Researcher: The target is the bacterial ribonuclease VapC: MIVLDTNVLSELWRLAPDRNVLAWMDAQIVETLFLSAITVAELRFGLAAMPQGKRRTIYQERMEREVLPTFTGRVLPFDLDASKSYADLMARARAEGLAIGKADGYIAATAAARGMIVATRNTRPFQAAGLAVIDPWDR

The starting nanobody, numbered sequentially along its chain, is: EVQLVESGGGVVQPGGSLRLSCVASRILIMFRDFAWYRQTPGNQRDWLATIEKFGDVDYADSVKGRFTVSRDNAKNTVYLQMNSLRPEDTALYYCRDENGGYWGQGTLVTVSS

A model of the two together, with the target as the first chain:
């Protein structure tokens, strides 16, 4: 079971997505892929912050009508179990002098509470959180 | 395994119309650019049209005005509407995922009187 970080989904919407990312995604079974509610919030915010226009409308409609329904039942909430994991991993990182941003910490805690792997280009914060991490850009 | 399945081919008279479908599995076409190609025996595959993930379409001159590509991301399907068909359009028609490089097995279109 793998939690996709924001940058993995964003890559798939680029004009020319990285071939390693596409190959990695094509090797996965969709039902084993999960999103954090924090990732969904980041994606929705990024779209809402775009200038008003046709592009913003298309992307928002695809997010709400295509992407989210694909992950029905697989968008993980930040719950009380995740809050315990967040406190533990953020306190440990602080004690070790490791930097983890709040959003990355929330995503990491969501994955950690469920024993899940994180797929991301930005591996360092999740490794610092003590998670198993996949970099789909890496061979 | 990723699979692209074309359908809708058949026999049609000159001037007729057909609508081809390409249904994808194991990939989400909302992230993919797709193209249609065709092939006659003994020849290489000819590019016909490309539909980008965000809807922009480019056509080969030989089919411009007669063929229309569209997509339905919810059904994970790409379409080729072929109008004003000519005997020269007789071919095996393929869809291709232009980002992943996957091909369908093709659907035969025969235009004859």
């Amino acid at each position: 079971m793998i939690v996709l970080d924001t940058n993995v989904l964003s890559e798939l919407w680029r004009l020319a997505p990285d071939r390693n990312v596409l190959a990695w995604m094509d090797a996965q079974i969709v039902e084993t892929l999960f999103l954090s509610a924090i990732t969904v919030a980041e994606l929705r915010f990024g779209l809402a912050a775009m200038p008003q226009g046709k592009r913003r409308t298309i992307y928002q409609e695809r997010m709400e009508r295509e992407v989210l329904p694909t992950f029905t039942g697989r968008v993980l909430p930040f719950d009380l179990d995740a809050s315990k994991s967040y406190a533990d991993l953020m306190a440990r990182a602080r004690a070790e002098g490791l930097a983890i941003g709040k959003a990355d910490g929330y995503i990491a805690a969501t994955a950690a509470a469920r024993g899940m792997i994180v797929a991301t280009r930005n591996t360092r914060p999740f490794q610092a959180a003590g998670l198993a991490v996949i970099d789909p850009w890496d061979r | 395994e990723v699979q692209l399945v074309e359908s809708g081919g058949g026999v049609v008279q000159p001037g007729g119309s057909l609508r081809l479908s390409c249904v994808a599995s194991r990939i989400l076409i909302m992230f993919r650019d797709f193209a249609w190609y065709r092939q006659t025996p003994g020849n290489q595959r000819d590019w016909l049209a490309t539909i980008e993930k965000f809807g922009d379409v480019d056509y080969a001159d030989s089919v411009k005005g007669r063929f229309t590509v569209s997509r339905d991301n919810a059904k994970n399907t790409v379409y080729l509407q072929m109008n004003s068909l000519r005997p020269e359009d007789t071919a095996l028609y393929y869809c291709r995922d232009e980002n992943g490089g996957y091909w369908g097995q093709g659907t035969l279109v025969t235009v004859s009187s």

Modeller: Nothing here is measured; every structure and effect on binding is a computed prediction.

Researcher: Is the first candidate, M30Y with G55Y, favourable for binding?

Modeller: No, it is predicted to be strongly unfavourable. In CDR1, Met30 lies against the target's Glu66 and Val67, while CDR2's Gly55 grazes its Arg62. Two bulky rings may not fit, but the candidate has no reliable docked structure to show that.

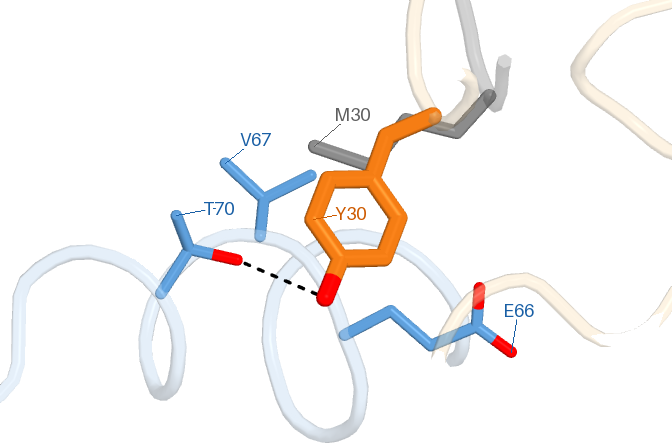
M30Y beside the target's Glu66, Val67 and Thr70, with the old side chain gray, the new orange and target residues blue. Dashes in these pictures mark polar contacts in a single prediction; the discussion ignores those that don't recur across predictions.

Researcher: Do L28F, R32K and Y102L improve complementarity?

Modeller: No, predicted binding worsens greatly, leaving the placement uncertain. In the baseline, Leu28 meets the target's Thr70, and its Asp26 takes a salt bridge from Arg32 and a hydrogen bond from Tyr102. Leucine cannot make that hydrogen bond, and lysine may pair less well.

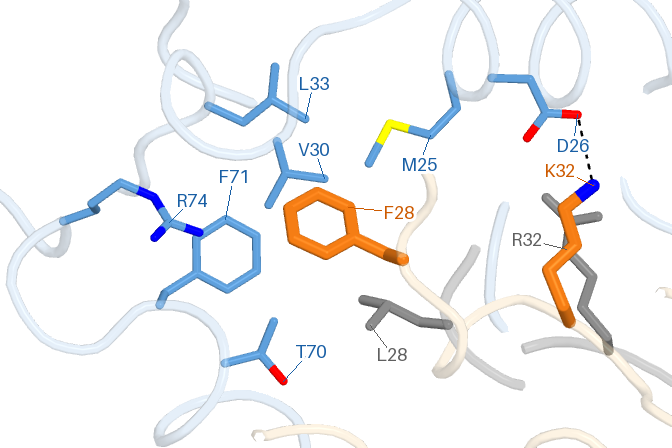
L28F and R32K near the target's Asp26, Val30 and Thr70.

Researcher: Can I order K53Q with N99P without losing binding?

Modeller: No, expect a steep drop, with no dependable binding mode. Lys53 normally touches the target's Trp13 and hydrogen-bonds to its Arg14 backbone; CDR3's Asn99 only brushes the area around its Arg19. Glutamine's shorter reach or proline's rigidity could be responsible.

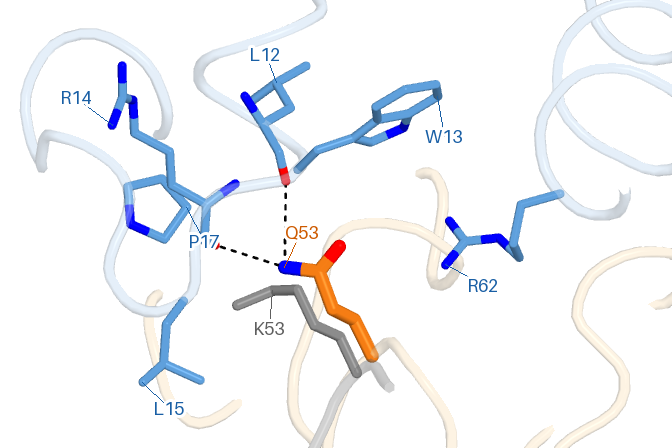
K53Q near the target's Trp13, Arg14 and Arg62.

Researcher: Is M30H with F31Y enhancing, neutral or detrimental?

Modeller: Highly detrimental in the prediction, with no clear docking. Both add polarity, perhaps costly where Met30 meets the target's Val67 and Phe31 nestles among its Leu9, Leu12 and Trp13.

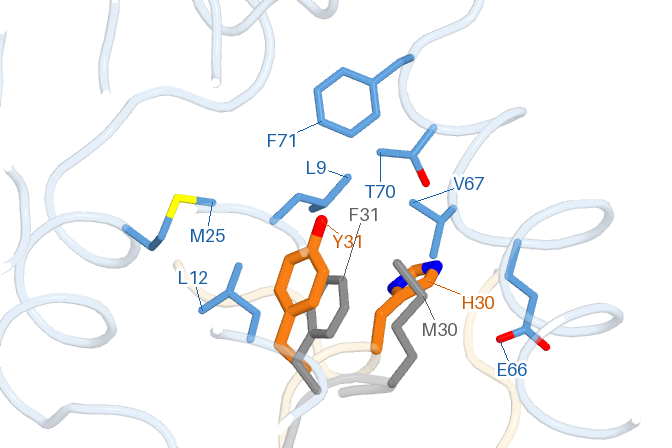
F31Y and M30H near the target's Leu9, Leu12, Glu66 and Val67.

Researcher: Would F54I with G100L be favourable?

Modeller: Yes, strongly favourable as modelled, and both enter the baseline. Ile54 keeps phenylalanine's contacts with the target's Ile58 and Tyr59, though it and Lys53 both leave Trp13. Gly100 hardly reached the target, whereas Leu100 covers its Arg19, Leu22 and Ala23. Asn99 also gains a backbone hydrogen bond to that arginine. Filling the patch plausibly helps, but neither substitution is tested alone.

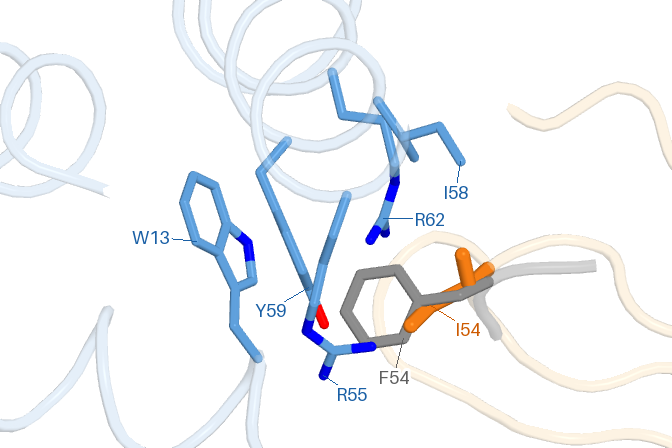
F54I beside the target's Trp13, Ile58 and Tyr59.

Researcher: Do L28F and K53I improve the fit?

Modeller: No, computed binding is much worse. Phe28 merely retains leucine's contacts with the target's Val30 and Thr70. Ile53 reaches its Tyr59 and Arg62 but gives up lysine's hydrogen bonds to the Arg14 and Leu15 backbone, apparently a poor trade here.

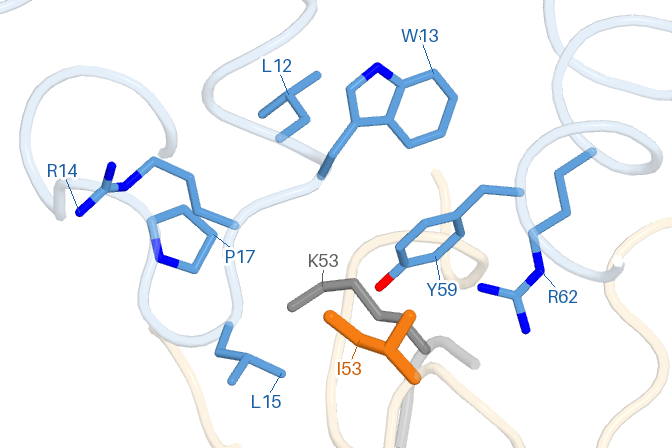
K53I among the target's Arg14, Leu15, Tyr59 and Arg62.

Researcher: Is I27L with R32M safe to order?

Modeller: No, binding is expected to fall sharply. Residue 27 shifts from the target's Asp26 to Val30. Met32 still touches its Leu22 but, being uncharged, loses the Asp26 salt bridge. Other CDR1 contacts slip too, suggesting that bridge helps seat the loop.

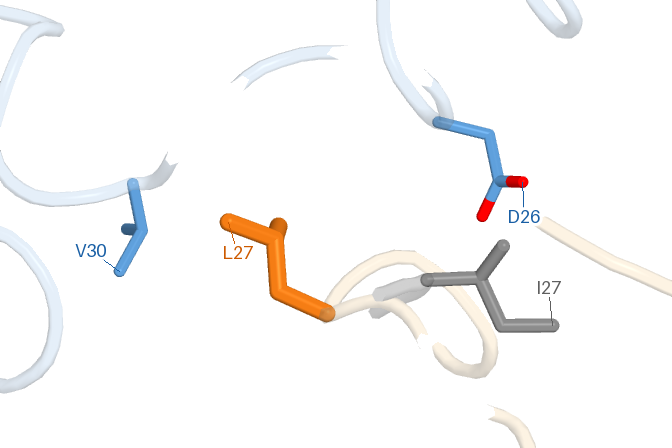
I27L near the target's Asp26 and Val30.

Researcher: How would you classify F31L, I54P and L100F together?

Modeller: Severely detrimental by prediction, with no trustworthy complex. They alter the nonpolar contacts with the target's Trp13, Tyr59 and Leu22, respectively. Side-chain shape may matter as much as greasiness, and proline could distort CDR2.

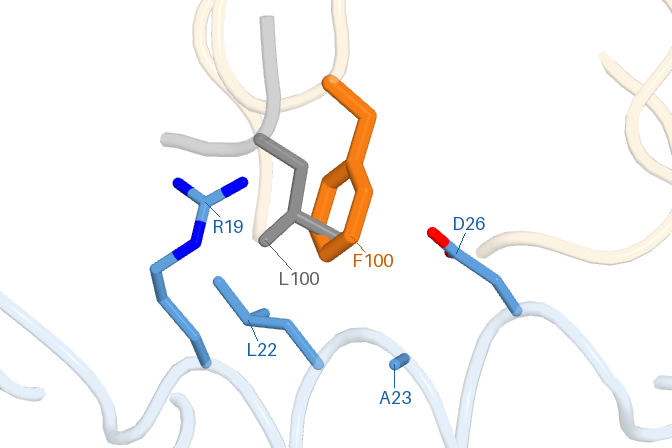
L100F beside the target's Arg19, Leu22 and Ala23.

Researcher: Is I29L with V57E a favourable change?

Modeller: Yes, it is predicted to be favourable and becomes the baseline. Neither position holds a lasting target contact before or after, and Ile27 loses touch with the target's Asp26. The contacts don't explain the gain.

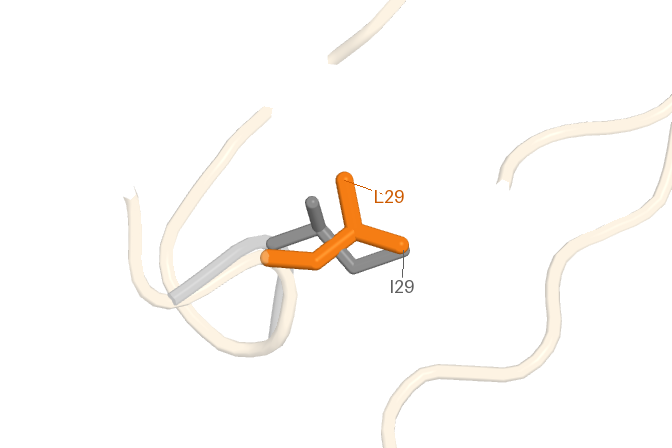
I29L, with no target residue close enough to draw.

Researcher: Do L28F, M30I and K53I improve complementarity?

Modeller: No, modelled binding worsens markedly. Phe28 extends from the target's Val30 to Met25 and Leu33, but Ile30 loses its Thr70, and Ile53 loses its Trp13 and the Arg14 hydrogen bond. The binder's Asp97 also approaches the target's Asp26, possibly adding repulsion.

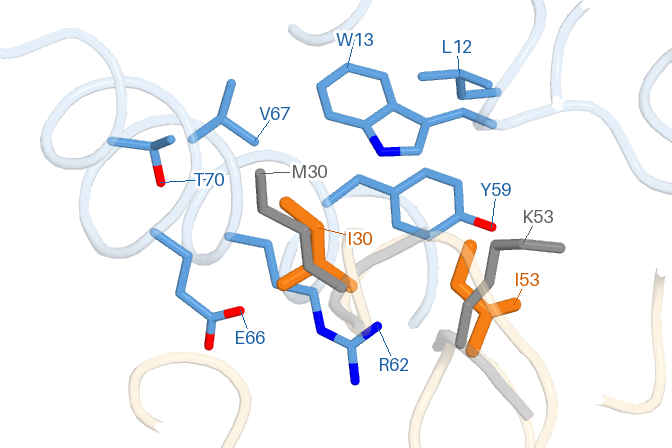
K53I and M30I near the target's Trp13, Arg62, Val67 and Thr70.

Researcher: Can I order L28F, F31Y and I54F without worry?

Modeller: No, predicted binding drops. Phe28 and Phe54 both touch more of the target, but Tyr31 loses its Leu9, Trp13 and Val67, keeping Leu12 and adding Leu22. The hydroxyl may suit that nonpolar pocket poorly.

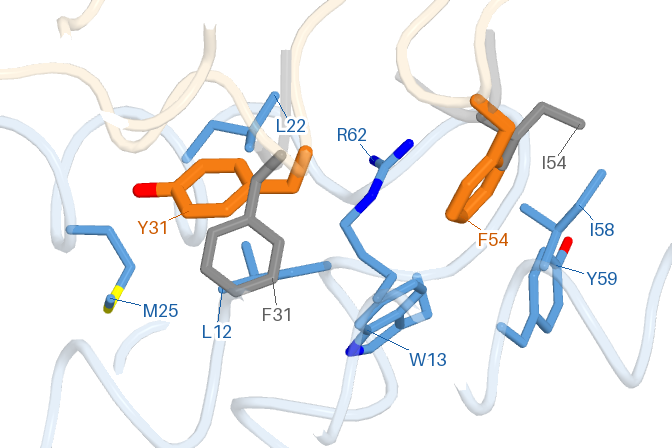
F31Y and I54F near the target's Leu12, Trp13 and Tyr59.

Researcher: What class does L28F with G101D fall in?

Modeller: Detrimental, as computed. Phe28 adds the target's Met25 and Thr70 to Val30, and Asp101 forms a salt bridge with its Arg19 where glycine had no stable contact. These gains leave the decline unexplained.

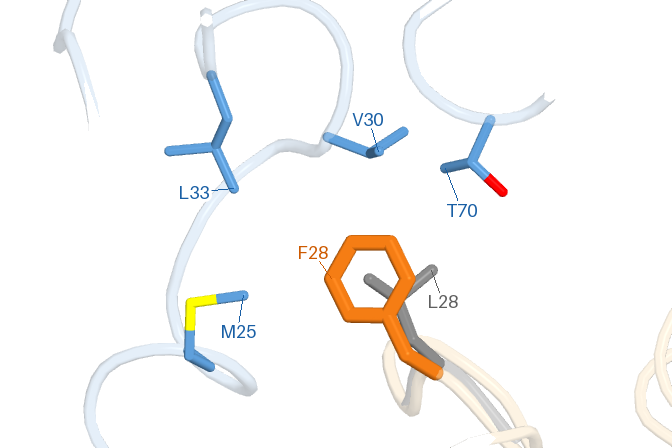
L28F beside the target's Met25, Val30 and Thr70.

Researcher: Is K53P with L100F favourable?

Modeller: No, the prediction is very unfavourable and gives no credible placement. Proline cannot supply lysine's hydrogen bond to the target's Arg14, and phenylalanine may be too bulky where Leu100 meets its Leu22 and Ala23.

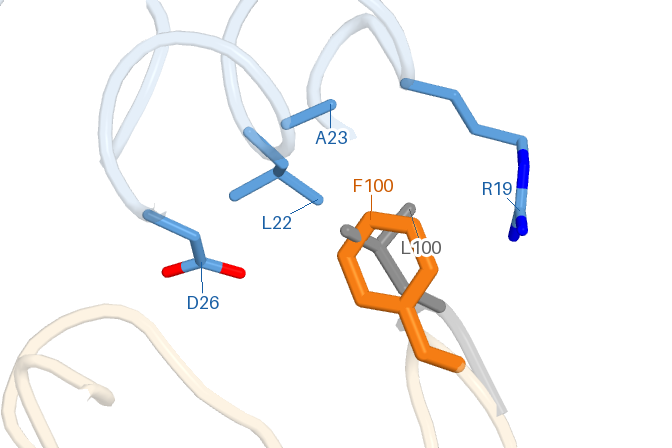
L100F near the target's Arg19, Leu22, Ala23 and Asp26.

Researcher: Do F31Y, I54Q and L100M make a better interface?

Modeller: No, predicted binding is far weaker. Met100 keeps leucine's partners, but Tyr31 loses the target's Leu9 and Val67, and Gln54 only skims the Tyr59 that isoleucine rested against. Added polarity again looks the likelier problem.

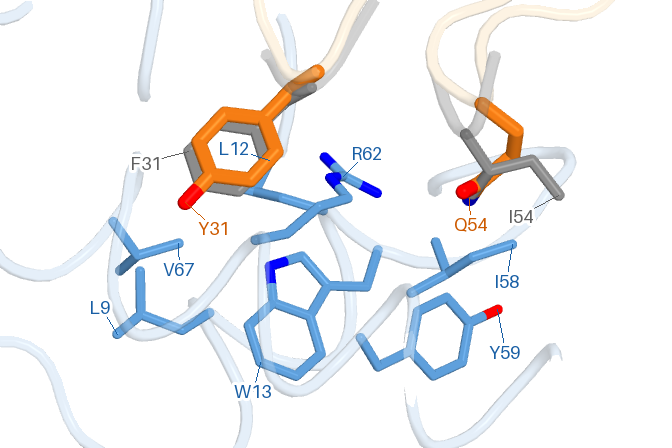
F31Y and I54Q near the target's Leu9, Trp13, Tyr59 and Val67.

Researcher: Could I order L28N with I54T and keep binding?

Modeller: No, expect a large loss. These more polar residues give up the target's Val30 and Tyr59, and the binder's Arg26 loses hydrogen bonds to the target backbone. Both positions seem to need more hydrocarbon surface.

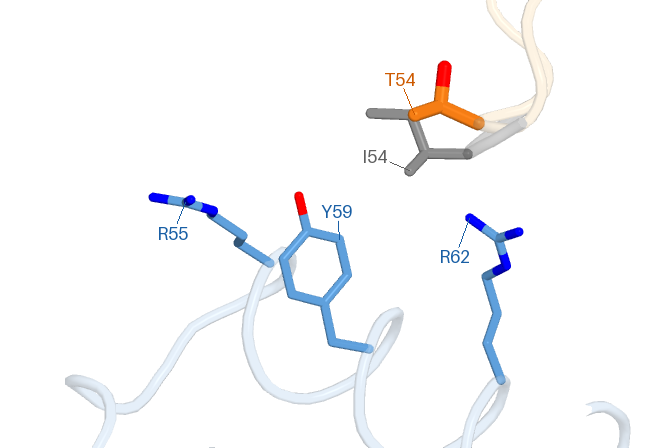
I54T near the target's Arg55, Tyr59 and Arg62.

Researcher: How do L28F, E52D and K53I classify?

Modeller: Enhancing, by prediction, so all three are kept. Where Leu28 touched the target's Val30, Phe28 also reaches Leu9, Leu12, Met25 and Phe71, with a backbone hydrogen bond to Asp26. Ile53 loses the target's Arg14 but keeps Trp13 and Arg62 and adds Tyr59. Leu29 takes over the target's Val67 from Met30. Asp52 makes no persistent contact. Since L28F with K53I fared badly in other combinations, it may help reseat the loops, but nothing isolates its effect.

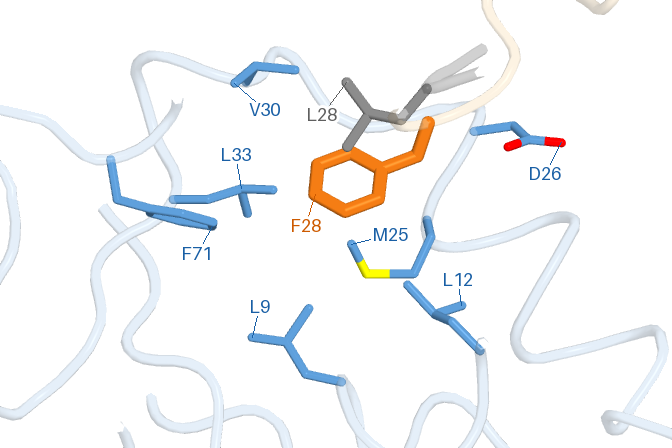
L28F among the target's Leu9, Leu12, Met25, Val30 and Phe71.

Researcher: Which design is best overall?

Modeller: That last candidate, carrying L28F, I29L, E52D, K53I, F54I, V57E and G100L. It has a confidently modelled interface and is predicted to bind far better than the start: EVQLVESGGGVVQPGGSLRLSCVASRIFLMFRDFAWYRQTPGNQRDWLATIDIIGDEDYADSVKGRFTVSRDNAKNTVYLQMNSLRPEDTALYYCRDENLGYWGQGTLVTVSS

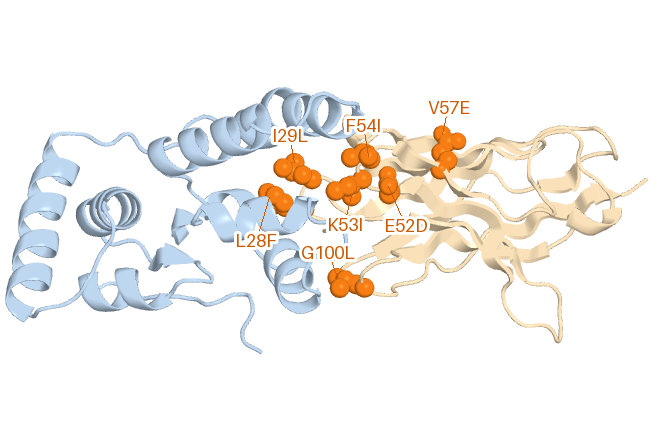
The final complex, with the target pale blue, the binder pale orange and side chains that differ from the start as orange spheres.

Researcher: What does this target want from a binder?

Modeller: The predictions favor nonpolar side chains across its helices. In CDR1, that means Phe28 reaching the target's Leu9, Met25 and Phe71, Leu29 on its Val67 and Thr70, and Phe31 on its Leu12 and Trp13. In CDR2, Ile53 and Ile54 cover the target's surface around Tyr59, and in CDR3, Leu100 lies over its Arg19, Leu22 and Ala23. Two salt bridges complete the fit: the binder's Arg32 to the target's Asp26, and the binder's Asp56 to the target's Lys54.

They disfavor combinations with polar residues at binder positions 28, 31 or 54, proline in these loops, phenylalanine at 100, or loss of Arg32. Phe28 and Ile53 are favored only in the final combination, so they should be carried over together with their neighbours.